The target is a zinc-binding dehydrogenase from Actinomycetes.

Target sequence: MLAGPYEAFPVDPRLPEPYFAINQGVTAHHGMVDIARVREGDVVFVSGAAGGVGSLAGQVAKALGASRVIGSAGSAAKCIYLTEVLGYDAAINYRDGRVLADLREAAPEGVDVVFDTVGGEQFEAAVQAAAPGARLALCGALSGQLDDGPGAHPRLDVMTAIAKDLVILPFTTMHTPEQLQAWNSAYGSWLAEGALIYPHTLVSGGLQAAPVVLDELLAGTHRGNVLVQVAT

Starting minibinder: SERRRRRAARLRELLEALADAEREGAEGRRERRRRRGDEPPRDAYVRLQFDGDLPPALDFITSDPEDRELLARPLAEAAQ

Predicted starting complex, target first:
């Protein structure tokens, strides 16, 4: 159990509210721009698409000109959220156990970019559904972090990777000031244009009001970052 | 699961402790703001993180360095 460290965030008066600065978008932006190098027309798959990084990553890909953005999530409600709110073109419920089949249906010509926050079976499915020359940006492996089972270390089908000339690109989430500045600039522009939304849940009234949202947080039904404003 | 329930109960305990710490620090924050002339808007937040597979986490995030100093110790003590 951790009470996390505290962070400073800049005050940017051009953001709709100061708390819009509290986001994981630098990882999404750096991963899509610098690592995966998303291009106009790319078909993009984002695993864990309703999470803190994923909920911005799919929108970033779309804003960069991806022709189709496909996301995975762990419930029917989250899949609707991906398509109805976050602008995903298709959503895959990975608990249905048909990730590869669903991914092939959603991307019949293959996936050009994979942004993987989960790992495990979804990484393996993404390799099989990848188009020739696909770039697979590896940001996380959440599915295996607490278990030593088969999902802890997904297998790479080496012959498929060779045959497709896949590019597998793991990257660290320790971001430079230049990466943060690039994200903040793009984020401000995309917010102003309506090309991106900031998913969040704000609780006003101080920490005494936090139990109001606690059930949603514990159930995973909340949207975006859950922020409790400290009262005066 | 039992692990998830235990972690949820611990998050509730931590939130209650942090709420108590916030109340104890609020007078100092108000006094500092009076010295500055106006009652400024709140720019401090606690971000709640819960993934049933990982220990729960709380992050205190502020745009005001003095709020950071005033709240950091009570938050660290509440986490103990």
């Amino acid at each position: 159990m951790l009470a996390g460290p505290y962070e400073a965030f800049p005050v940017d008066p051009r953001l709709p509210e100061p708390y819009f600065a509290i986001n994981q978008g630098v990882t999404a932006h750096h991963g899509m721009v610098d690592i995966a190098r998303v291009r106009e027309g790319d078909v993009v798959f984002v695993s864990g698409a309703a999470g803190g990084v994923g909920s911005l990553a799919g929108q970033v890909a779309k804003a960069l000109g991806a022709s189709r953005v496909i996301g995975s999530a762990g419930s029917a409600a989250k899949c609707i959220y991906l398509t109805e709110v976050l602008g995903y073109d298709a959503a895959i419920n990975y608990r249905d156990g048909r990730v590869l089949a669903d991914l092939r249906e959603a991307a019949p010509e293959g996936v050009d970019v994979v942004f993987d926050t989960v790992g495990g079976e979804q990484f393996e499915a993404a390799v099989q559904a990848a188009a020739p020359g696909a770039r697979l940006a590896l940001c996380g492996a959440l599915s295996g972090q607490l278990d030593d089972g088969p999902g802890a270390h997904p297998r790479l089908d080496v012959m498929t990777a060779i045959a497709k000339d896949l590019v597998i690109l793991p990257f660290t989430t320790m971001h430079t000031p230049e990466q943060l500045q690039a994200w903040n600039s793009a984020y401000g522009s995309w917010l102003a244009e309506g090309a991106l939304i900031y998913p969040h849940t704000l609780v006003s009234g101080g920490l005494q009001a936090a139990p109001v949202v606690l059930d949603e947080l514990l159930a995973g039904t909340h949207r975006g970052n859950v922020l409790v404003q400290v009262a005066t | 699961s039992e692990r998830r329930r235990r972690r949820a109960a611990r998050l509730r305990e931590l939130l209650e402790a942090l709420a108590d710490a916030e109340r104890e620090g609020a007078e100092g924050r108000r006094e500092r703001r009076r010295r500055r002339g106006d009652e400024p808007p709140r720019d401090a937040y606690v971000r709640l993180q819960f993934d049933g597979d990982l220990p729960p986490a709380l992050d205190f995030i502020t745009s005001d360095p003095e709020d950071r100093e005033l709240l950091a110790r009570p938050l660290a003590e509440a986490a103990q």

All structures and binding changes described here are computed predictions, not experimental observations.

## Mutant 1: position 22

How would E to I at position 22 change the binder's engagement with the target?

Predicted engagement is about the same. In the binder's first helix, E22 hydrogen-bonds to the backbone of target L207 and A231 and rests against L207 and V230. Isoleucine cannot form those bonds and only grazes the site, so the contacts do not explain why so little changes. The starting design remains the running best.

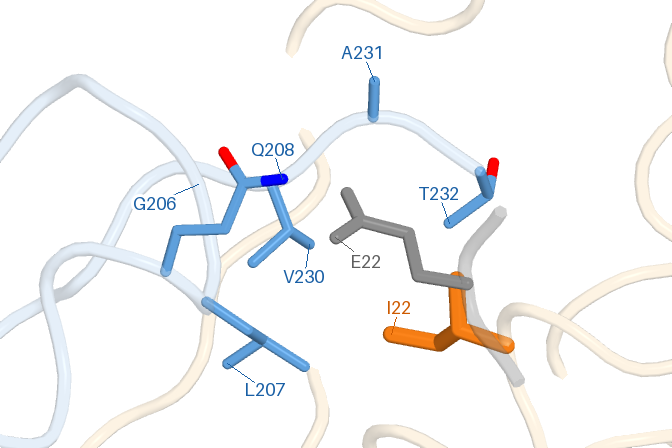
E to I at position 22, with the old side chain gray, the new one orange, and target residues including L207, V230 and A231 blue. Only one of the repeated predictions is pictured each time, with dashes for its possible hydrogen bonds; the text goes by what most predictions agree on, which may be fewer bonds.

## Mutant 2: position 47

How does R to F at position 47 alter the interaction between binder and target?

The predicted interaction is diminished. On the binder's first strand, R47 forms a salt bridge with target E7 and lies against L227. Phenylalanine has no charge to pair with E7, which may explain the loss, although the mutant cannot be placed reliably on the target. Arginine stays.

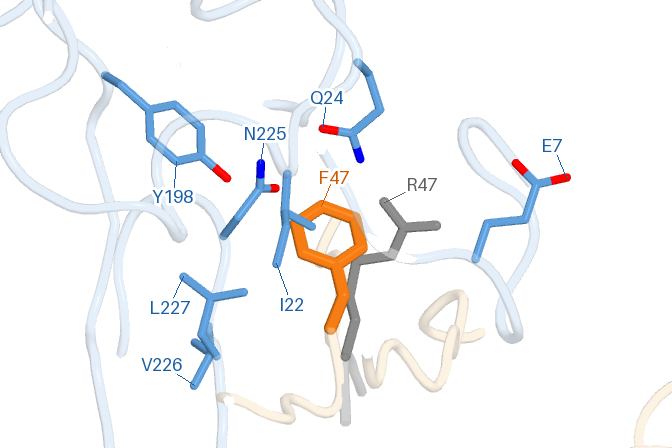
R to F at position 47, with target E7, I22, Q24 and L227.

## Mutant 3: position 56

Would P to V at position 56 strengthen the binder's grip?

Yes, predicted binding strengthens. On the binder's second strand, P56 only brushes target M1 and L2, whereas V56 makes a backbone hydrogen bond with L2. Valine has the backbone NH that proline lacks and suits a strand better, which probably helps the chains pair. Elsewhere, binder L18 and R23 gain contacts with target L207 and Q208, while some packing on L217 and L218 is lost. This mutant becomes the running best.

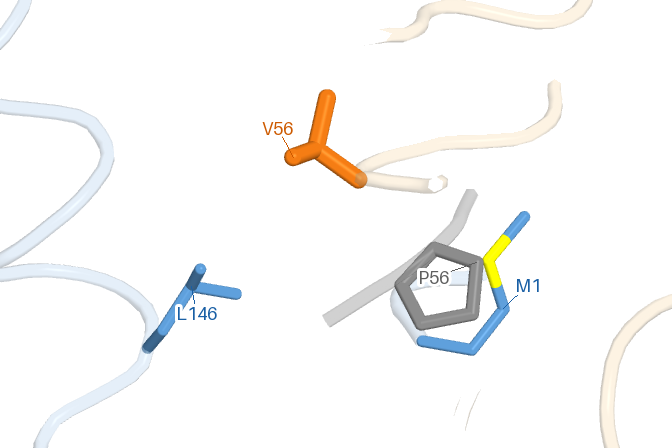
P to V at position 56, with the old binder overlaid on the new pose beside target M1 and L146.

## Mutant 4: position 19

How would A to E at position 19 change engagement?

It weakens the modelled engagement. Binder A19, in the first helix, sits against target L207 and Q208. Glutamate keeps both contacts and hydrogen-bonds to Q208, but binder E22 loses its bond to target A231, and binder L15 leaves target L214. The larger, charged side chain may disturb how the helix sits. Alanine stays.

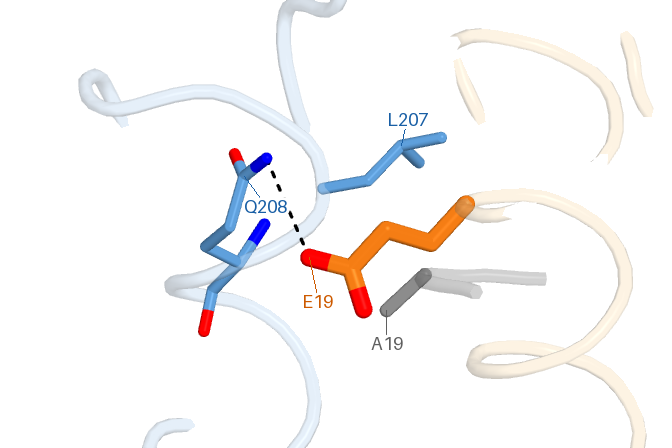
A to E at position 19, with target L207 and Q208.

## Mutant 5: position 7

What does R to F at position 7 do to the interaction?

The computed interaction is diminished. Binder R7, in the first helix, lightly touches target M1 and L146. Phenylalanine settles against target L2, but binder V56 loses its backbone bond to that same residue, and binder A8 leaves target L218. The new hydrophobic contact seems to cost more than it brings, and the mutation is dropped.

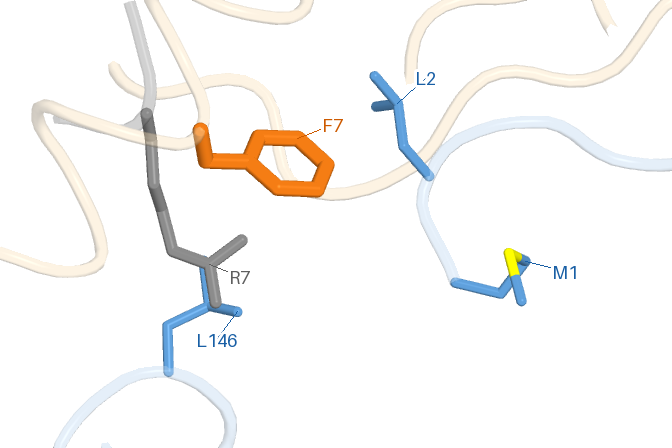
R to F at position 7, with target M1, L2 and L146.

## Mutant 6: positions 45 and 61

Would Y to E at position 45, together with I to H at position 61, tighten the grip?

No, the predicted grip is far weaker. Binder Y45 and I61, one on each strand, both cover target F9 and I22, and Y45 also reaches target Y19, L202 and Q229. More polar side chains probably suit this largely hydrophobic patch poorly. The mutant has no dependable modelled placement, and neither mutation can be blamed alone. Both are discarded.

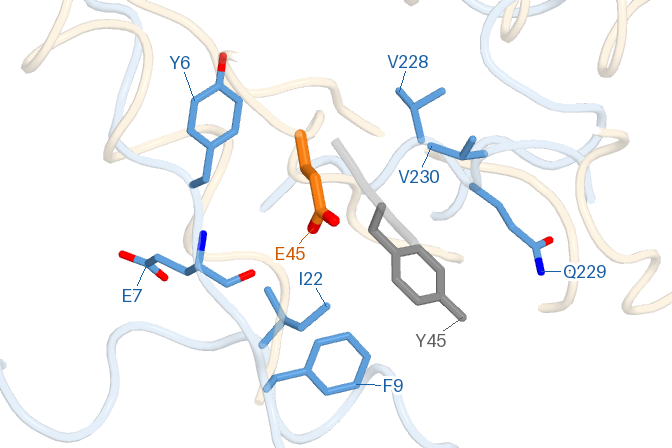
Y to E at position 45, overlaid on the earlier design's pose, with target F9, I22 and Q229.

## Mutant 7: position 11

How would L to R at position 11 affect engagement?

Engagement is predicted to weaken. Binder L11, in the first helix, nestles against target M1 and L214, while arginine only skims L214. The binder shifts, and its R12 and L18 lose their contacts with target L214 and L207. A charge is probably unwelcome among these nonpolar side chains. Leucine stays.

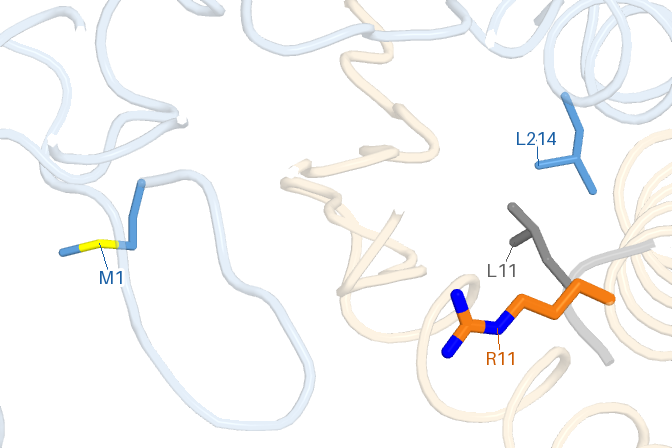
L to R at position 11, with target M1 and L214.

## Mutant 8: positions 61 and 71

How do I to Y at position 61 and L to F at position 71 together alter the interaction?

The predicted interaction is greatly enhanced. Binder Y61 meets target E7, F9 and I22, as isoleucine did, but offers them an aromatic ring. In the binder's second helix, position 71 exchanges a backbone hydrogen bond to target Y6 for packing against L207 and V230. Better coverage of both hydrophobic patches is a plausible reason, though the credit cannot be divided. Both mutations join V56 in the running best.

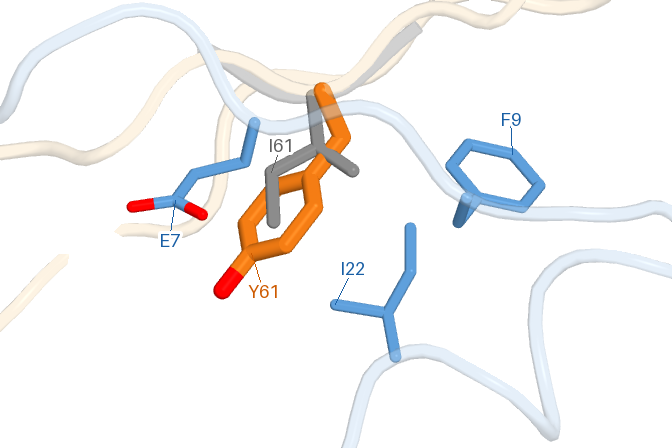
I to Y at position 61, with target E7, F9 and I22.

## Mutant 9: positions 61 and 67

Would Y to I at position 61, with D to Y at position 67, strengthen the grip?

No, the modelled grip weakens. The binder shifts, and its residue 61 leaves target E7, F9 and I22 for a backbone bond with A3. In the second helix, binder D67 scarcely reaches target Y6, whereas Y67 lies against target V230. Leaving the F9 patch may be costly, but the paired change does not isolate position 61. Neither mutation is kept.

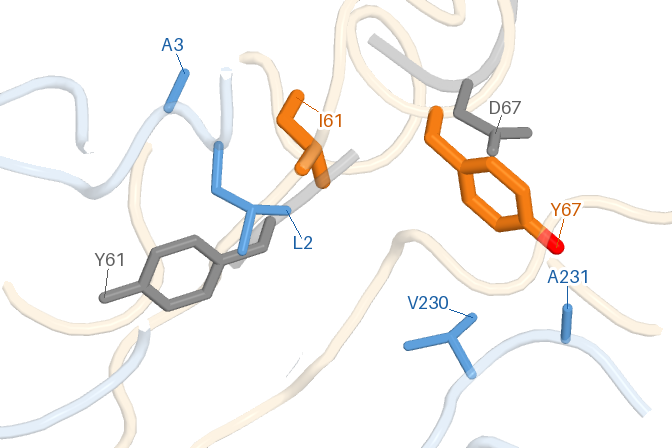
Y to I at position 61 and D to Y at position 67, with the old binder overlaid on the new pose beside target L2, A3, V230 and A231.

## Mutant 10: position 46

How would V to Q at position 46 change engagement?

It sharply weakens predicted engagement. Binder V46, on the first strand, touches target L207 and pairs with the backbone of V228. Glutamine keeps both contacts, yet the binder shifts and its L11 and L14 leave target L2. The retained contacts do not explain so large a loss; a longer, polar side chain may fit this nonpolar site badly. Valine stays.

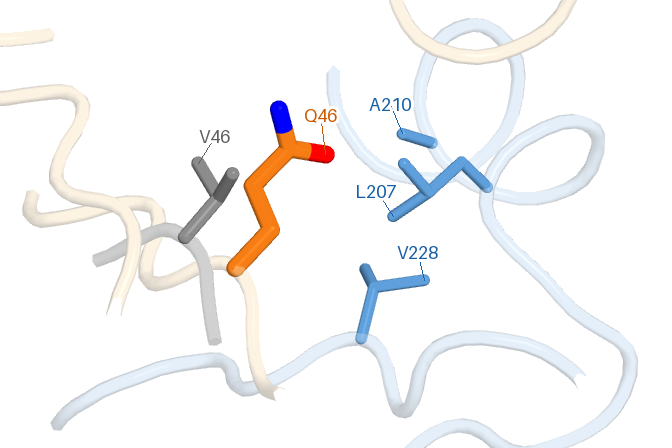
V to Q at position 46, with target L207, A210 and V228.

## Mutant 11: position 50

How does F to D at position 50 alter the interaction?

The computed interaction is diminished. Binder F50, on the first strand, rests on target V226. Aspartate touches target L217 instead, and binder L48 also loses its packing against V226. Replacing a large ring with a small, charged group probably leaves this hydrophobic surface poorly covered. The running best is unchanged.

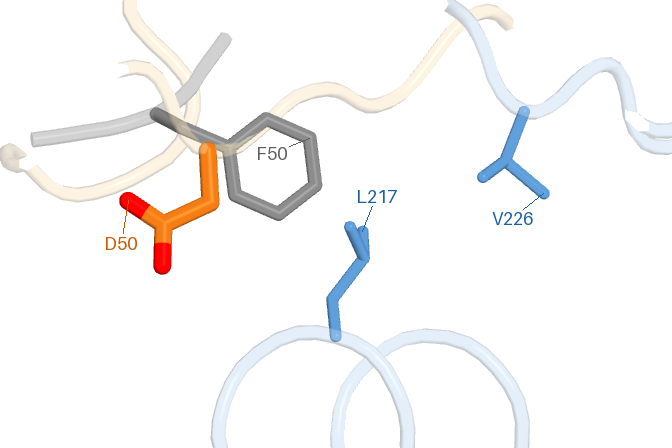
F to D at position 50, with target L217 and V226.

## Mutant 12: positions 22 and 54

Would E to K at position 22, with L to Y at position 54, improve the grip?

No, predicted binding is much weaker. Binder E22 hydrogen-bonds to the backbone of target L207, Q208 and A231. Lysine retains only a contact with target V230, and binder R29 loses its hold on V230 and A231. On the second strand, binder Y54 packs against target L218, which leucine hardly reached. Since isoleucine was tolerated at position 22, charge reversal is a likelier cause than lost bonds alone, but tyrosine may contribute. Both mutations are dropped.

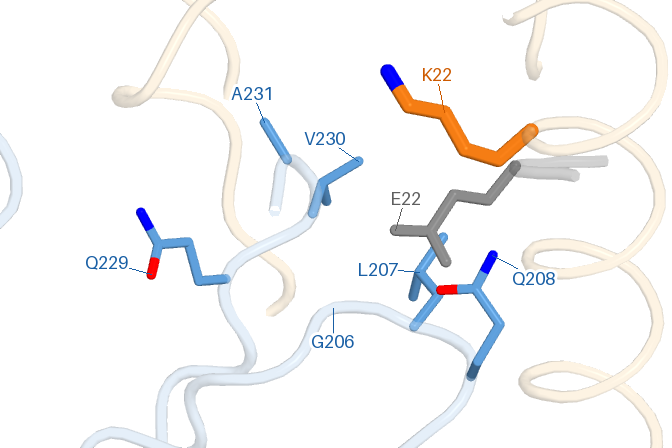
E to K at position 22, with target L207, Q208, V230 and A231.

## Mutant 13: positions 12 and 54

How would R to N at position 12, with L to F at position 54, change engagement?

Modelled engagement weakens. Binder R12, in the first helix, forms a salt bridge with target D215, bonds to the backbone of P211 and lies along L214. Short, neutral asparagine merely brushes L214. Binder residue 54 only grazes target L218 before and after, so losing arginine seems the likelier cause, though it is not tested alone. Neither mutation is kept.

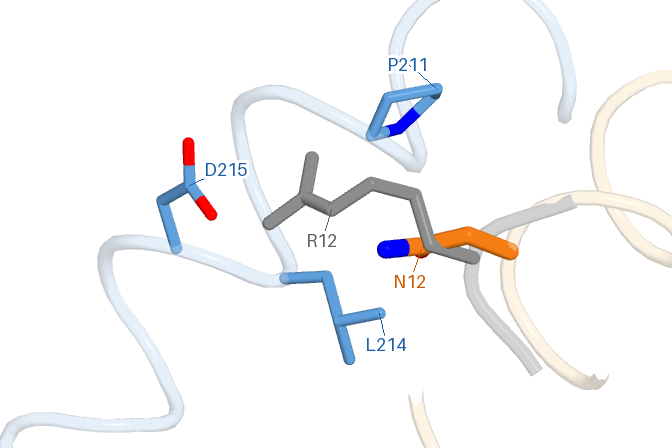
R to N at position 12, with target P211, L214 and D215.

## Mutant 14: position 50

What does F to T at position 50 do to the interaction?

The predicted interaction is diminished. Like aspartate, threonine gives up target V226 for L217, and binder R12 again loses its bond to target P211. Because threonine is neutral, the shared problem is probably the missing large hydrophobic side chain rather than charge alone. Phenylalanine stays.

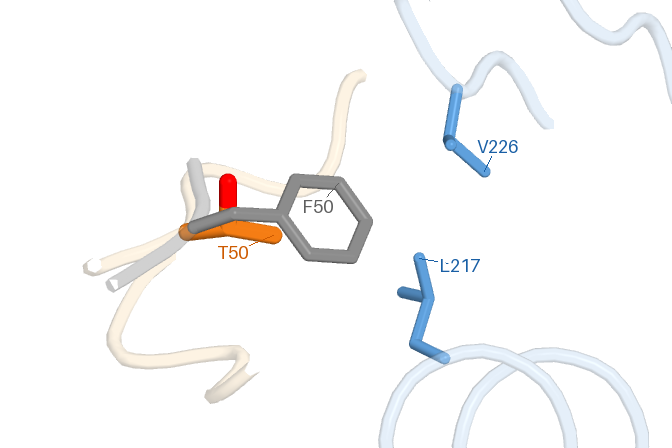
F to T at position 50, with target L217 and V226.

## Mutant 15: position 44

Would A to S at position 44 strengthen the grip?

Yes, binding is predicted to strengthen. On the binder's first strand, both alanine and serine touch target V230 and hydrogen-bond to it through the backbone. Serine adds a hydroxyl with little bulk, but no new contact appears and the gain has no clear explanation. Elsewhere, binder D59 no longer sits near the like charge of target E7, while binder F60 loses its backbone bond to E7. The mutation is kept.

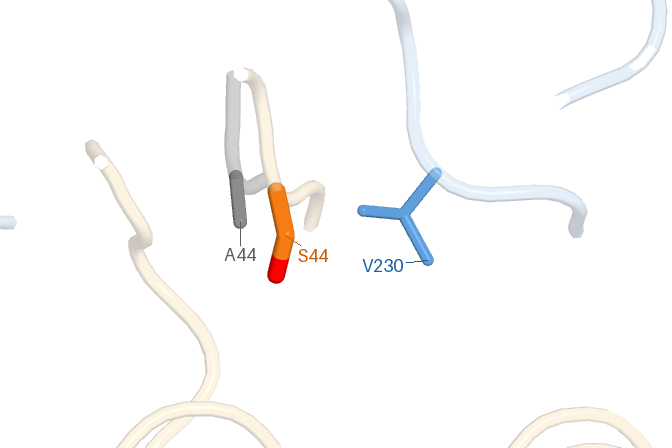
A to S at position 44, with target V230.

## The resulting design

The overall best carries A to S at position 44, P to V at position 56, I to Y at position 61 and L to F at position 71. It is predicted to bind far better than the starting design.

Final sequence: SERRRRRAARLRELLEALADAEREGAEGRRERRRRRGDEPPRDSYVRLQFDGDLPVALDFYTSDPEDRELFARPLAEAAQ

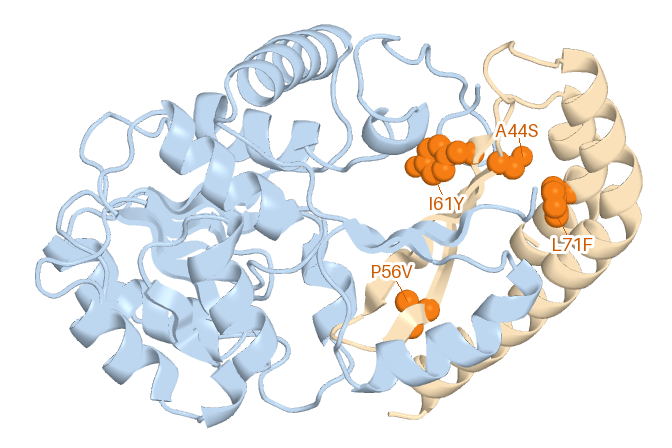
The final complex, with the target pale blue, the binder pale orange and the side chains that differ from the start as orange spheres.

The predictions favor a binder whose first strand pairs with target V226, V228 and V230 through positions 48, 46 and 44. Along that strand they prefer serine at 44, compact nonpolar valine at 46, arginine at 47 and a large hydrophobic ring at 50. On the second strand, valine is preferred to proline at 56. Aromatic residues at 45 and 61 suit the patch around target F9, Y19 and I22, and phenylalanine at 71 covers target L207 and V230, although these preferences come from paired mutations.

In the first helix, the predictions favor leucine at 11 and small alanine at 19. With less certainty, they support arginine at 12 opposite target D215, and glutamate or isoleucine rather than lysine at 22. They disfavor charged or polar replacements at 11, 19, 46 and 50, as well as phenylalanine in place of arginine at 7 or 47.